Student: The target is a DUF2098 domain-containing protein from Methanobacteriales: MDISSQLVLLEGKDVIFKWGEDGRQLEGKITKIHGKHNAFTAEYYDPELDAGAGTLVSFTNVARIDGNLVVFKK

The starting antibody Fv is: VH: QVQLPESGPRLVKPSETLSLTCSVSGESISSRRSGWTWIRQHPGKGLEWIGNIYPRGRTFYSPSLKTRLTISIDTSKNQFYLRLNSATAADTAVYYCARLSRESDSKSFFDFGIDVWGQGTTVTVSS VL: DIVMTQSPLSLPVTPGEPASISCRSSQSSDRKQGNPKLDWYLQKPGQSPQLLIYLILLPASGVPDRFSGSGSGTYFTLKISRVEAEDVGVYYCMQRFKRPRTFGQGTKVEIK

Computed backbone of the complex, before any changes:
């Protein structure tokens, strides 16, 4: 199953984000898949804000997915 | 439909405190679904960010205003406030309150841009 | 502070004509994940600003398909595929990847 299909299955799900194979893990959520833009919205807790933060991630920035673990390219 | 009317004195004398209220309708501030912001627009010029207050009370202020600035919330009145001490003529502007909103159905707030703006209120600082 | 430089500052158009507005940041985002946090606003004559595009790409609710955003690094573009009379006003980009949040100086779009 390709990365985009795996991401669609994770829409609305709690996930663990990891920035690179040796990067830190962060709990978050994939909130919306924007197939038209080949991107998804991720949200996570930002301790600096003491609030949720959101970002838009291109599908091409995802290196691999393993269950609920989403690993980003460095 | 969320509405964000601003209110407060239209004329402020130099050295006095500029105080504005944003009255939120159509959404409860206590729901913690949104953050809130103040933006101003000087006469004939562009937009300037003043500061944010996030749902759990964390504030961030423009460095140029930080020493004079307070943004606060009163959830019981469903209002948030701008207080800018020691006003000068340079503070003359249209002041907007606005919402920092989320796009998703998430129960948590996350900062997704400034999606609802008040109508703006003109404040003149003059002798 | 990050300076956002818009071009052009004035953009006269004929209805039905495409329009393109650029915005350049003096610094890039340090974030490695996802797009730089850059948004576009429109202030129609006599009105408050309204959000058009957020996170470079995403249209705000109710924004017509003729509006699109693109960009990366320090260079960002808003395009209107076919300008309509109601699209006149001043367009602002805003960065929120470093504090303080800063707006571009605005691009006035008006009918020739």
């Amino acid at each position: 199953m390709d990365i985009s299909s795996q991401l669609v299955l994770l829409e609305g799900k709690d996930v663990i984000f990891k920035w690179g194979e040796d990067g830190r893990q962060l709990e978050g959520k994939i909130t919306k898949i924007h197939g038209k833009h080949n991107a998804f919205t991720a949200e996570y807790y930002d301790p600096e804000l003491d609030a949720g933060a959101g970002t838009l991630v291109s599908f091409t920035n995802v290196a691999r997915i393993d269950g609920n673990l989403v690993v980003f390219k460095k | 439909q969320v509405q964000l009317p601003e209110s407060g004195p239209r004329l402020v004398k130099p050295s006095e405190t500029l105080s504005l209220t944003c009255s939120v309708s159509g959404e409860s501030i206590s729901s913690r679904r949104s953050g809130w912001t103040w933006i101003r627009q000087h006469p004939g010029k562009g937009l300037e960010w003043i500061g944010n207050i996030y749902p759990r009370g964390r504030t961030f202020y423009s460095p140029s205003l930080k020493t004079r600035l307070t943004i606060s919330i009163d959830t019981s009145k469903n209002q948030f406030y701008l207080r800018l001490n020691s006003a000068t003529a340079a503070d003359t502007a249209v002041y907007y309150c606005a919402r920092l909103s989320r796009e998703s159905d998430s129960k948590s707030f996350f900062d997704f841009g400034i999606d609802v703006w008040g109508q703006g209120t003109t404040v003149t600082v003059s002798s | 502070d990050i300076v956002m430089t818009q071009s052009p500052l004035s953009l006269p158009v004929t209805p039905g004509e495409p329009a393109s507005i650029s915005c350049r940041s003096s610094q890039s985002s340090d974030r490695k994940q996802g797009n730089p946090k850059l948004d576009w606003y429109l202030q129609k004559p006599g009105q408050s600003p309204q959000l058009l595009i957020y996170l470079i790409l995403l249209p705000a609710s109710g924004v017509p398909d003729r509006f699109s955003g693109s960009g990366s690094g320090t260079y960002f573009t808003l395009k209107i595929s076919r300008v309509e009379a109601e699209d006149v006003g001043v367009y602002y980009c805003m960065q929120r990847f470093k504090r303080p949040r800063t707006f571009g100086q605005g691009t006035k779009v008006e009918i020739k």

All structures and outcomes here are computed predictions, not measurements.

With each chain numbered sequentially, what does heavy Y54W in CDR-H2 do?

Tutor: It comes out far behind in the prediction. The tyrosine rests against target L49 and A51, whereas the tryptophan variant has no reliable placement on the target. The larger ring may not fit there.

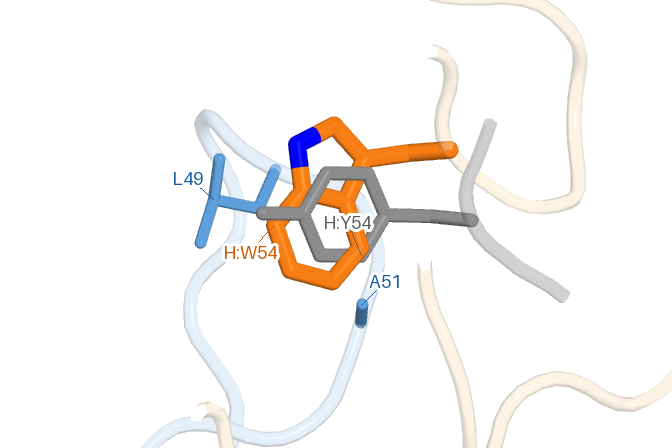
Heavy Y54W near target L49 and A51, with the old side chain gray, the new one orange and target residues blue. Here and below, any dashes link polar atoms that lie close in one sampled model; only those that persist from model to model count as bonds in the text.

Student: What about heavy D111P in CDR-H3?

Tutor: The modelled interaction gets much weaker. The aspartate only grazes target G52 and G54, yet with proline the complex becomes uncertain. Such light contacts don't explain the loss, though proline may restrict the loop's shape.

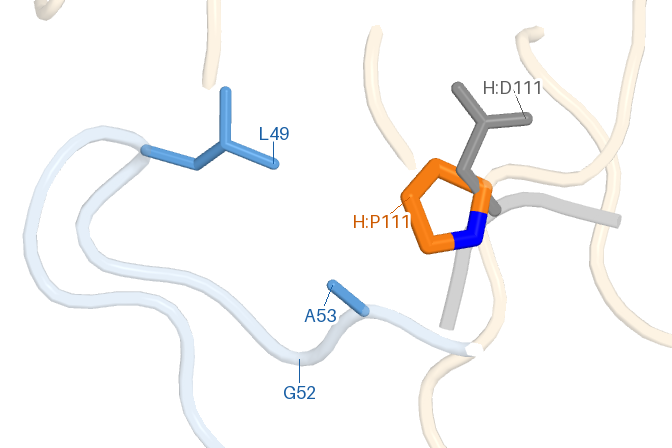
Heavy D111P with target L49, G52 and A53.

Student: And light L58R in CDR-L2?

Tutor: That variant falls far behind in the prediction. Leucine lies against target H34 and L56, and no dependable arrangement emerges with arginine. A long, charged side chain probably suits this patch less than a compact, nonpolar one.

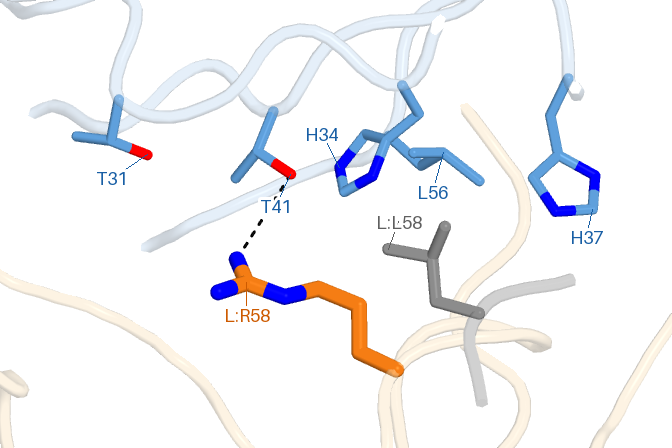
Light L58R with target T31, H34, H37, T41 and L56.

Student: How does heavy R56M in CDR-H2 fare?

Tutor: It greatly weakens the modelled interaction. Arginine sits against target D50 and forms a salt bridge with it. Methionine is also long but has no charge to pair, which may be why the variant cannot be placed with confidence.

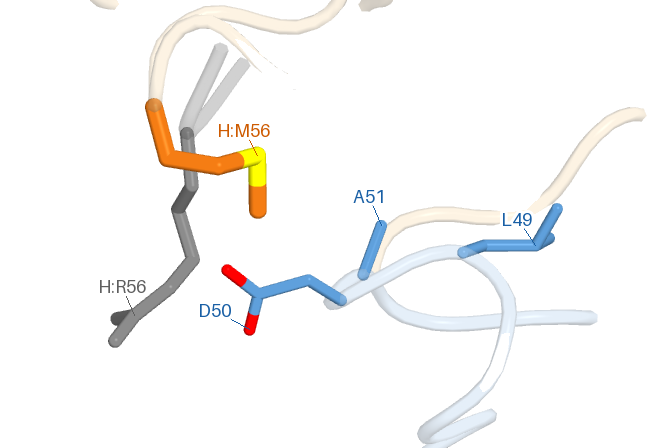
Heavy R56M, with the variant laid onto the earlier design's pose, beside target L49, D50 and A51.

Student: What happens with heavy R58S, in the same loop?

Tutor: It comes out about level in the prediction. Arginine hydrogen-bonds to the backbone of target E48 and leans on L49, while serine bonds to the backbone of L49 instead. Heavy F60 loses contact with target E48, and heavy F110 with target A53 and G54. The replacement bond may compensate, but the swap is not kept.

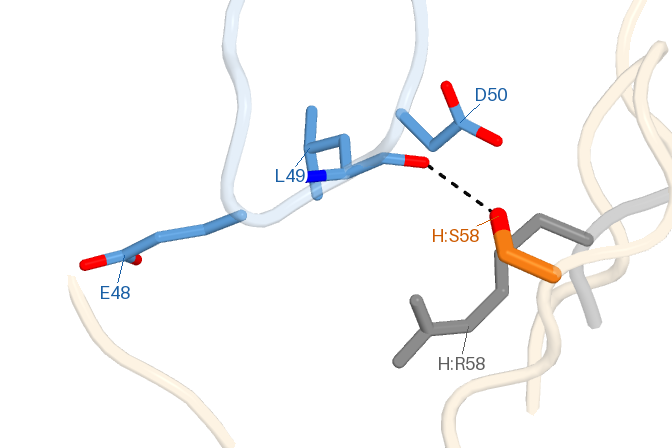
Heavy R58S with target E48, L49 and D50.

Student: And heavy Y54L?

Tutor: The modelled interaction gets weaker. Leucine keeps no lasting contact with the target, where tyrosine reaches L49 and A51. Being hydrophobic is apparently not enough here.

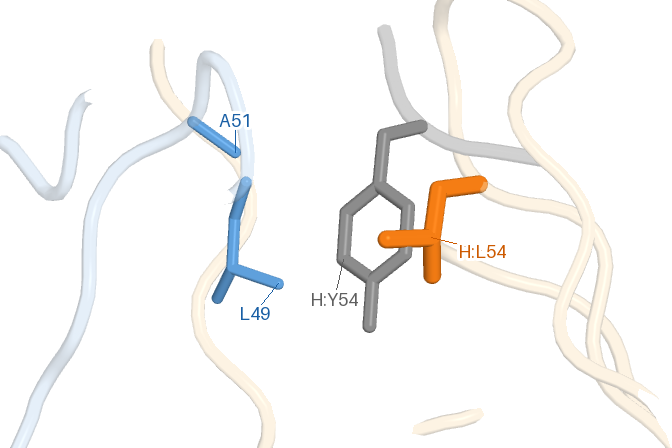
Heavy Y54L beside target L49 and A51.

Student: What does light K37P do in CDR-L1?

Tutor: It comes out behind in the prediction. Lysine brushes target Y44, G54 and T55. Proline makes no consistent contact, and heavy F110 also comes away from target G54. Either the lost reach or a stiffer backbone could be responsible.

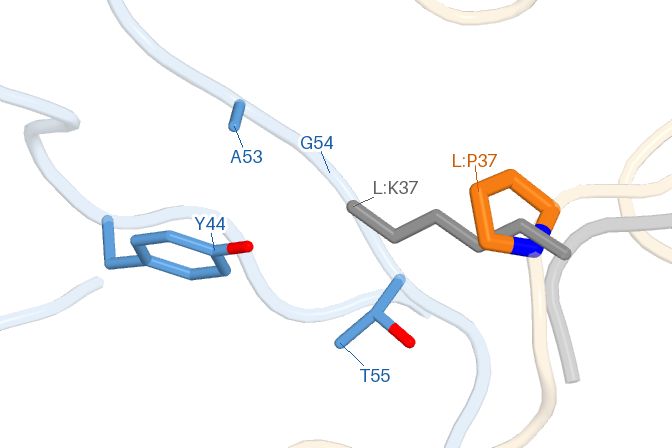
Light K37P with target Y44, A53, G54 and T55.

Student: How about heavy D111S?

Tutor: The prediction puts it far behind. The aspartate's faint contacts with target G52 and G54 give way to an unreliable complex. Since serine suffers as proline does, rigidity cannot be the whole explanation. The aspartate itself may help organize CDR-H3.

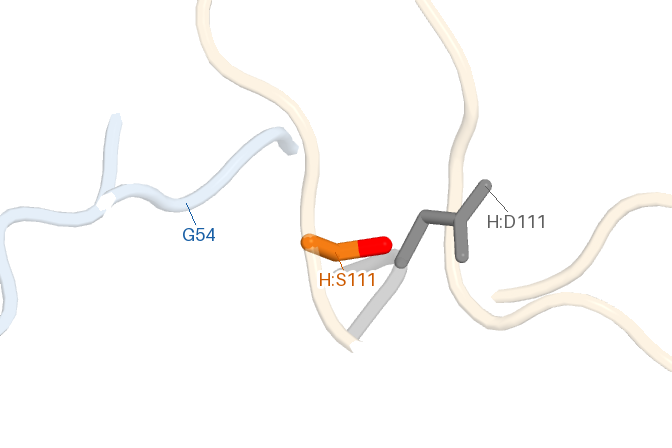
Heavy D111S beside target G54.

Student: What about its neighbour, with heavy F110Q?

Tutor: This comes out ahead in the prediction. Phenylalanine lies against target E43, G52, A53 and G54. Glutamine instead hydrogen-bonds to E43, and its backbone bonds to the backbone of G54. An amide can donate a hydrogen bond to a carboxylate, so it plausibly suits this spot better than a nonpolar ring. The variant becomes the working design.

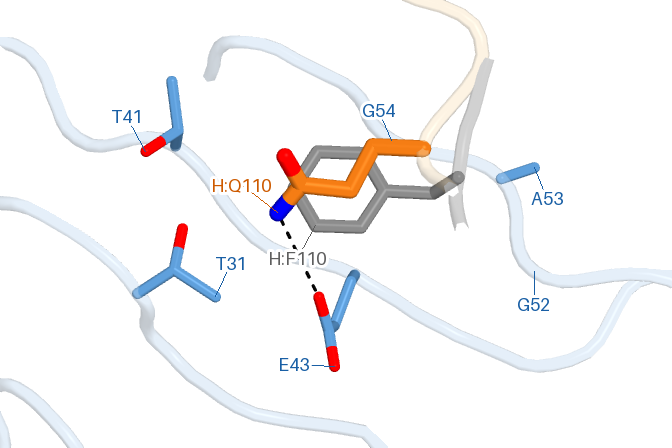
Heavy F110Q with target T31, T41, E43, G52, A53 and G54.

Student: On that background, what does light G34F in CDR-L1 do?

Tutor: The modelled interaction gets stronger. Glycine only skims target T55, L56 and V57, while phenylalanine nestles among W19, Y44, T55, V57 and F72. The ring seems to cover a largely aromatic, nonpolar surface that glycine cannot reach. Elsewhere, heavy D105 gains a salt bridge with target K32, and light Q33 settles against target N61 and hydrogen-bonds to it through its own backbone. The working design now carries heavy F110Q and light G34F.

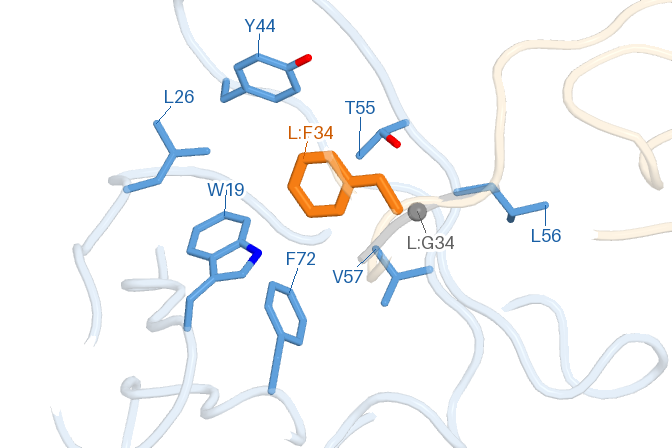
Light G34F with target W19, L26, Y44, T55, L56, V57 and F72.

Student: How does heavy Y54E compare with that working design?

Tutor: It lands far behind in the prediction. Glutamate loses the tyrosine's contacts with target L49 and A51. Heavy R56 also parts from target D50, salt bridge included, and heavy F60 from target E48. New contacts from heavy F109 to target E43 and light N35 to target S58 don't make up for it. Repulsion from the acidic E48 and D50 may add to the cost of removing tyrosine.

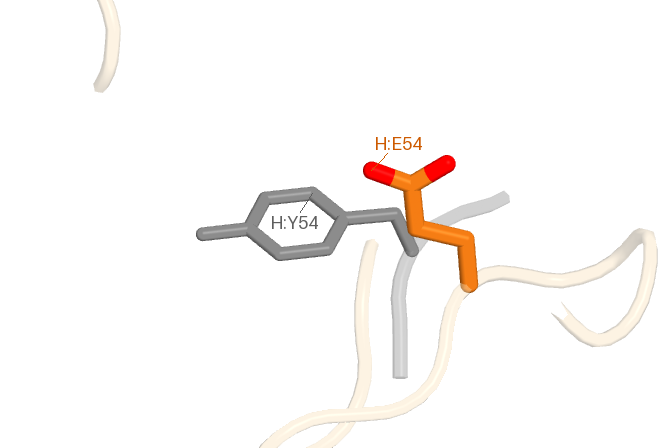
Heavy Y54E, with the old binder laid onto the new pose and no target residue close enough to draw.

Student: And heavy R58K?

Tutor: The modelled interaction is essentially unchanged. Like arginine, lysine hydrogen-bonds to the backbone of target E48 and rests on L49, so one long, positive side chain appears to stand in for the other. The working design keeps arginine.

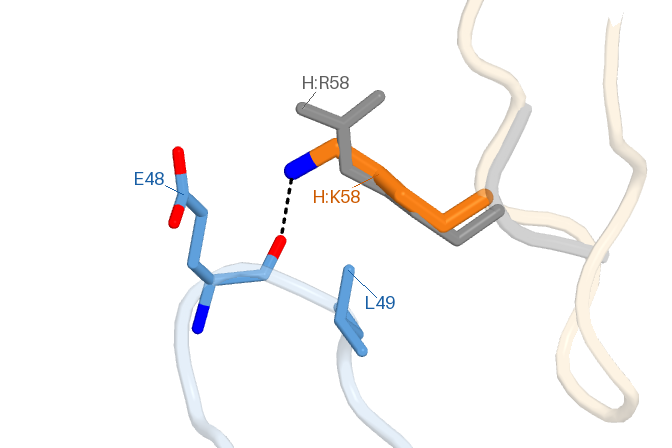
Heavy R58K beside target E48 and L49.

Student: What does heavy D111P do in the current working design?

Tutor: Again it trails far behind in the prediction. Here the aspartate has no persistent target contact, and proline just grazes target G54. The losses lie elsewhere: heavy E103 gives up hydrogen bonds to target T31 and T41, and heavy R58 slips off target L49. That fits an indirect role for the aspartate in shaping the loop.

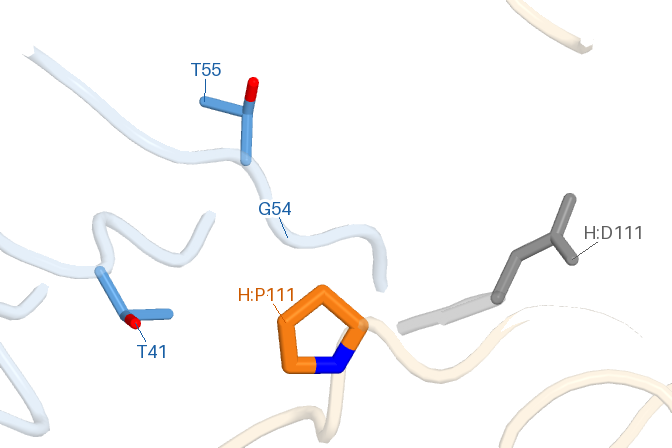
Heavy D111P, with the old binder laid onto the new pose, near target T41, G54 and T55.

Student: What about heavy G113I, also in CDR-H3?

Tutor: The modelled interaction becomes much weaker. Neither residue holds a contact with the target, but the interface rearranges. Heavy S104 and F109 pick up target E43, and heavy S108 forms a backbone hydrogen bond with target G52. Meanwhile heavy Y54, R56 and R58 lose their packing against target A51, D50 and L49, respectively. A branched residue may force a loop shape that compromises the fit of CDR-H2.

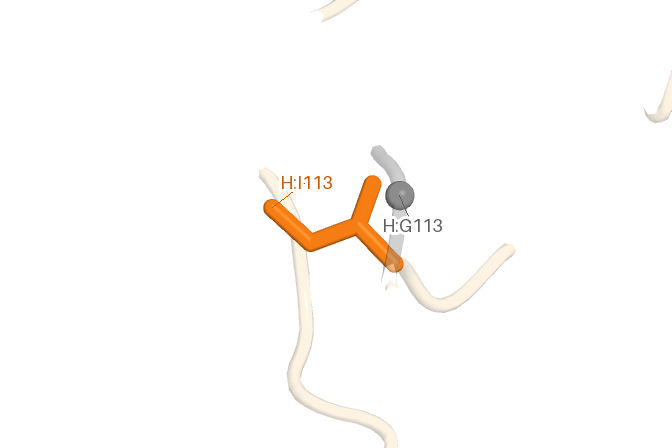
Heavy G113I, with no target residue near enough to draw.

Student: How does heavy Y54F turn out?

Tutor: It comes out far behind in the prediction. Only the hydroxyl is removed, yet the ring no longer stays against target L49 and A51. Heavy R58 loses its hold on target E48 and L49, and heavy F60 on L49, although light N35 gains a backbone hydrogen bond to target T55. With tryptophan, leucine and glutamate also behind, this site seems to need tyrosine's particular shape and polar tip. The contacts don't reveal what the hydroxyl does.

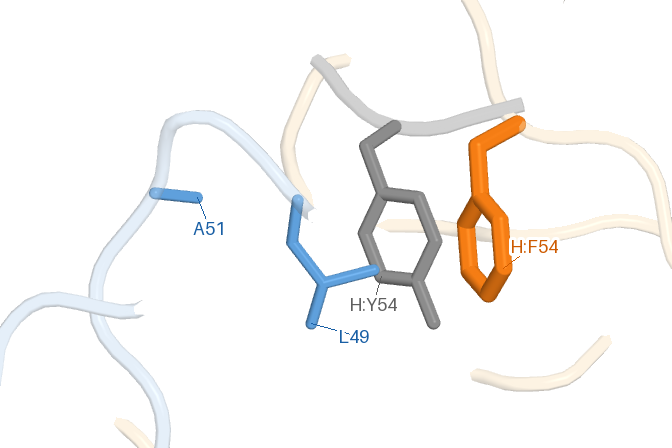
Heavy Y54F beside target L49 and A51.

Student: And heavy F112H in CDR-H3?

Tutor: That swap makes the modelled interaction far weaker. Phenylalanine presses against target T41 and G54, while histidine finds no stable partner. Heavy F109 gains contacts with target E43 and G52, but heavy Y54, R56 and R58 again lose packing against target A51, D50 and L49. The smaller, more polar ring probably anchors CDR-H3 less well.

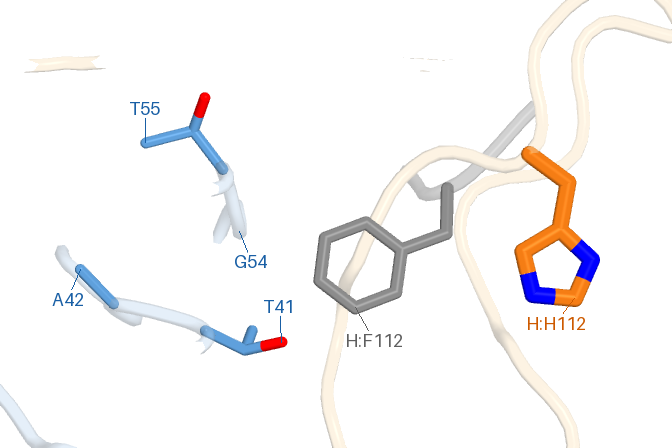
Heavy F112H with target T41, A42, G54 and T55.

Student: Which design is best overall?

Tutor: The working design with heavy F110Q and light G34F comes out far ahead of the start in the prediction, and its interface is modelled with confidence. Its sequence is: VH: QVQLPESGPRLVKPSETLSLTCSVSGESISSRRSGWTWIRQHPGKGLEWIGNIYPRGRTFYSPSLKTRLTISIDTSKNQFYLRLNSATAADTAVYYCARLSRESDSKSFQDFGIDVWGQGTTVTVSS VL: DIVMTQSPLSLPVTPGEPASISCRSSQSSDRKQFNPKLDWYLQKPGQSPQLLIYLILLPASGVPDRFSGSGSGTYFTLKISRVEAEDVGVYYCMQRFKRPRTFGQGTKVEIK

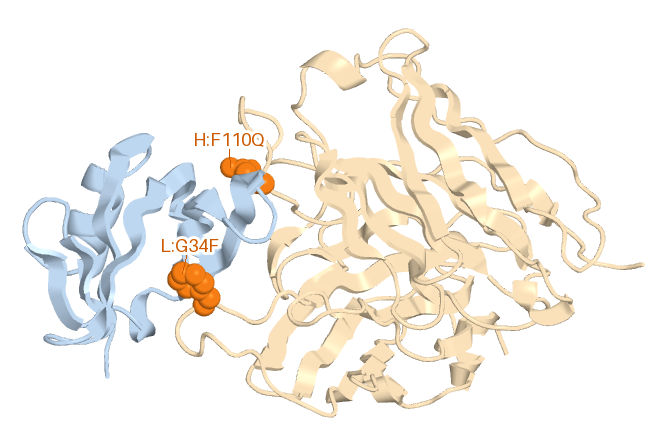
The whole final complex, with the target pale blue, the binder pale orange and the side chains that differ from the start as orange spheres.

Student: So what does this target want from a binder?

Tutor: The predictions favor an aromatic ring at light 34, against target W19, Y44, V57 and F72, and a hydrogen-bonding amide at heavy 110, facing target E43, with its backbone paired to target G54.

Along target E48 to A51, they favor tyrosine specifically at heavy 54 and a positive charge at heavy 56 for target D50. Heavy 58 is more forgiving, with arginine, lysine and serine faring about equally. Heavy F60 and light R99 also contact this stretch, though no swap tests them. Nonpolar packing is preferred at heavy F112, against target T41 and G54, and at light L58, against target H34 and L56.

The predictions argue against arginine at light 58, histidine at heavy 112 and proline in place of light K37, which hydrogen-bonds to target Y44 and the G54 backbone in the final design. They also favor leaving heavy D111 and G113 alone: these hardly meet the target, but appear to position the residues that do.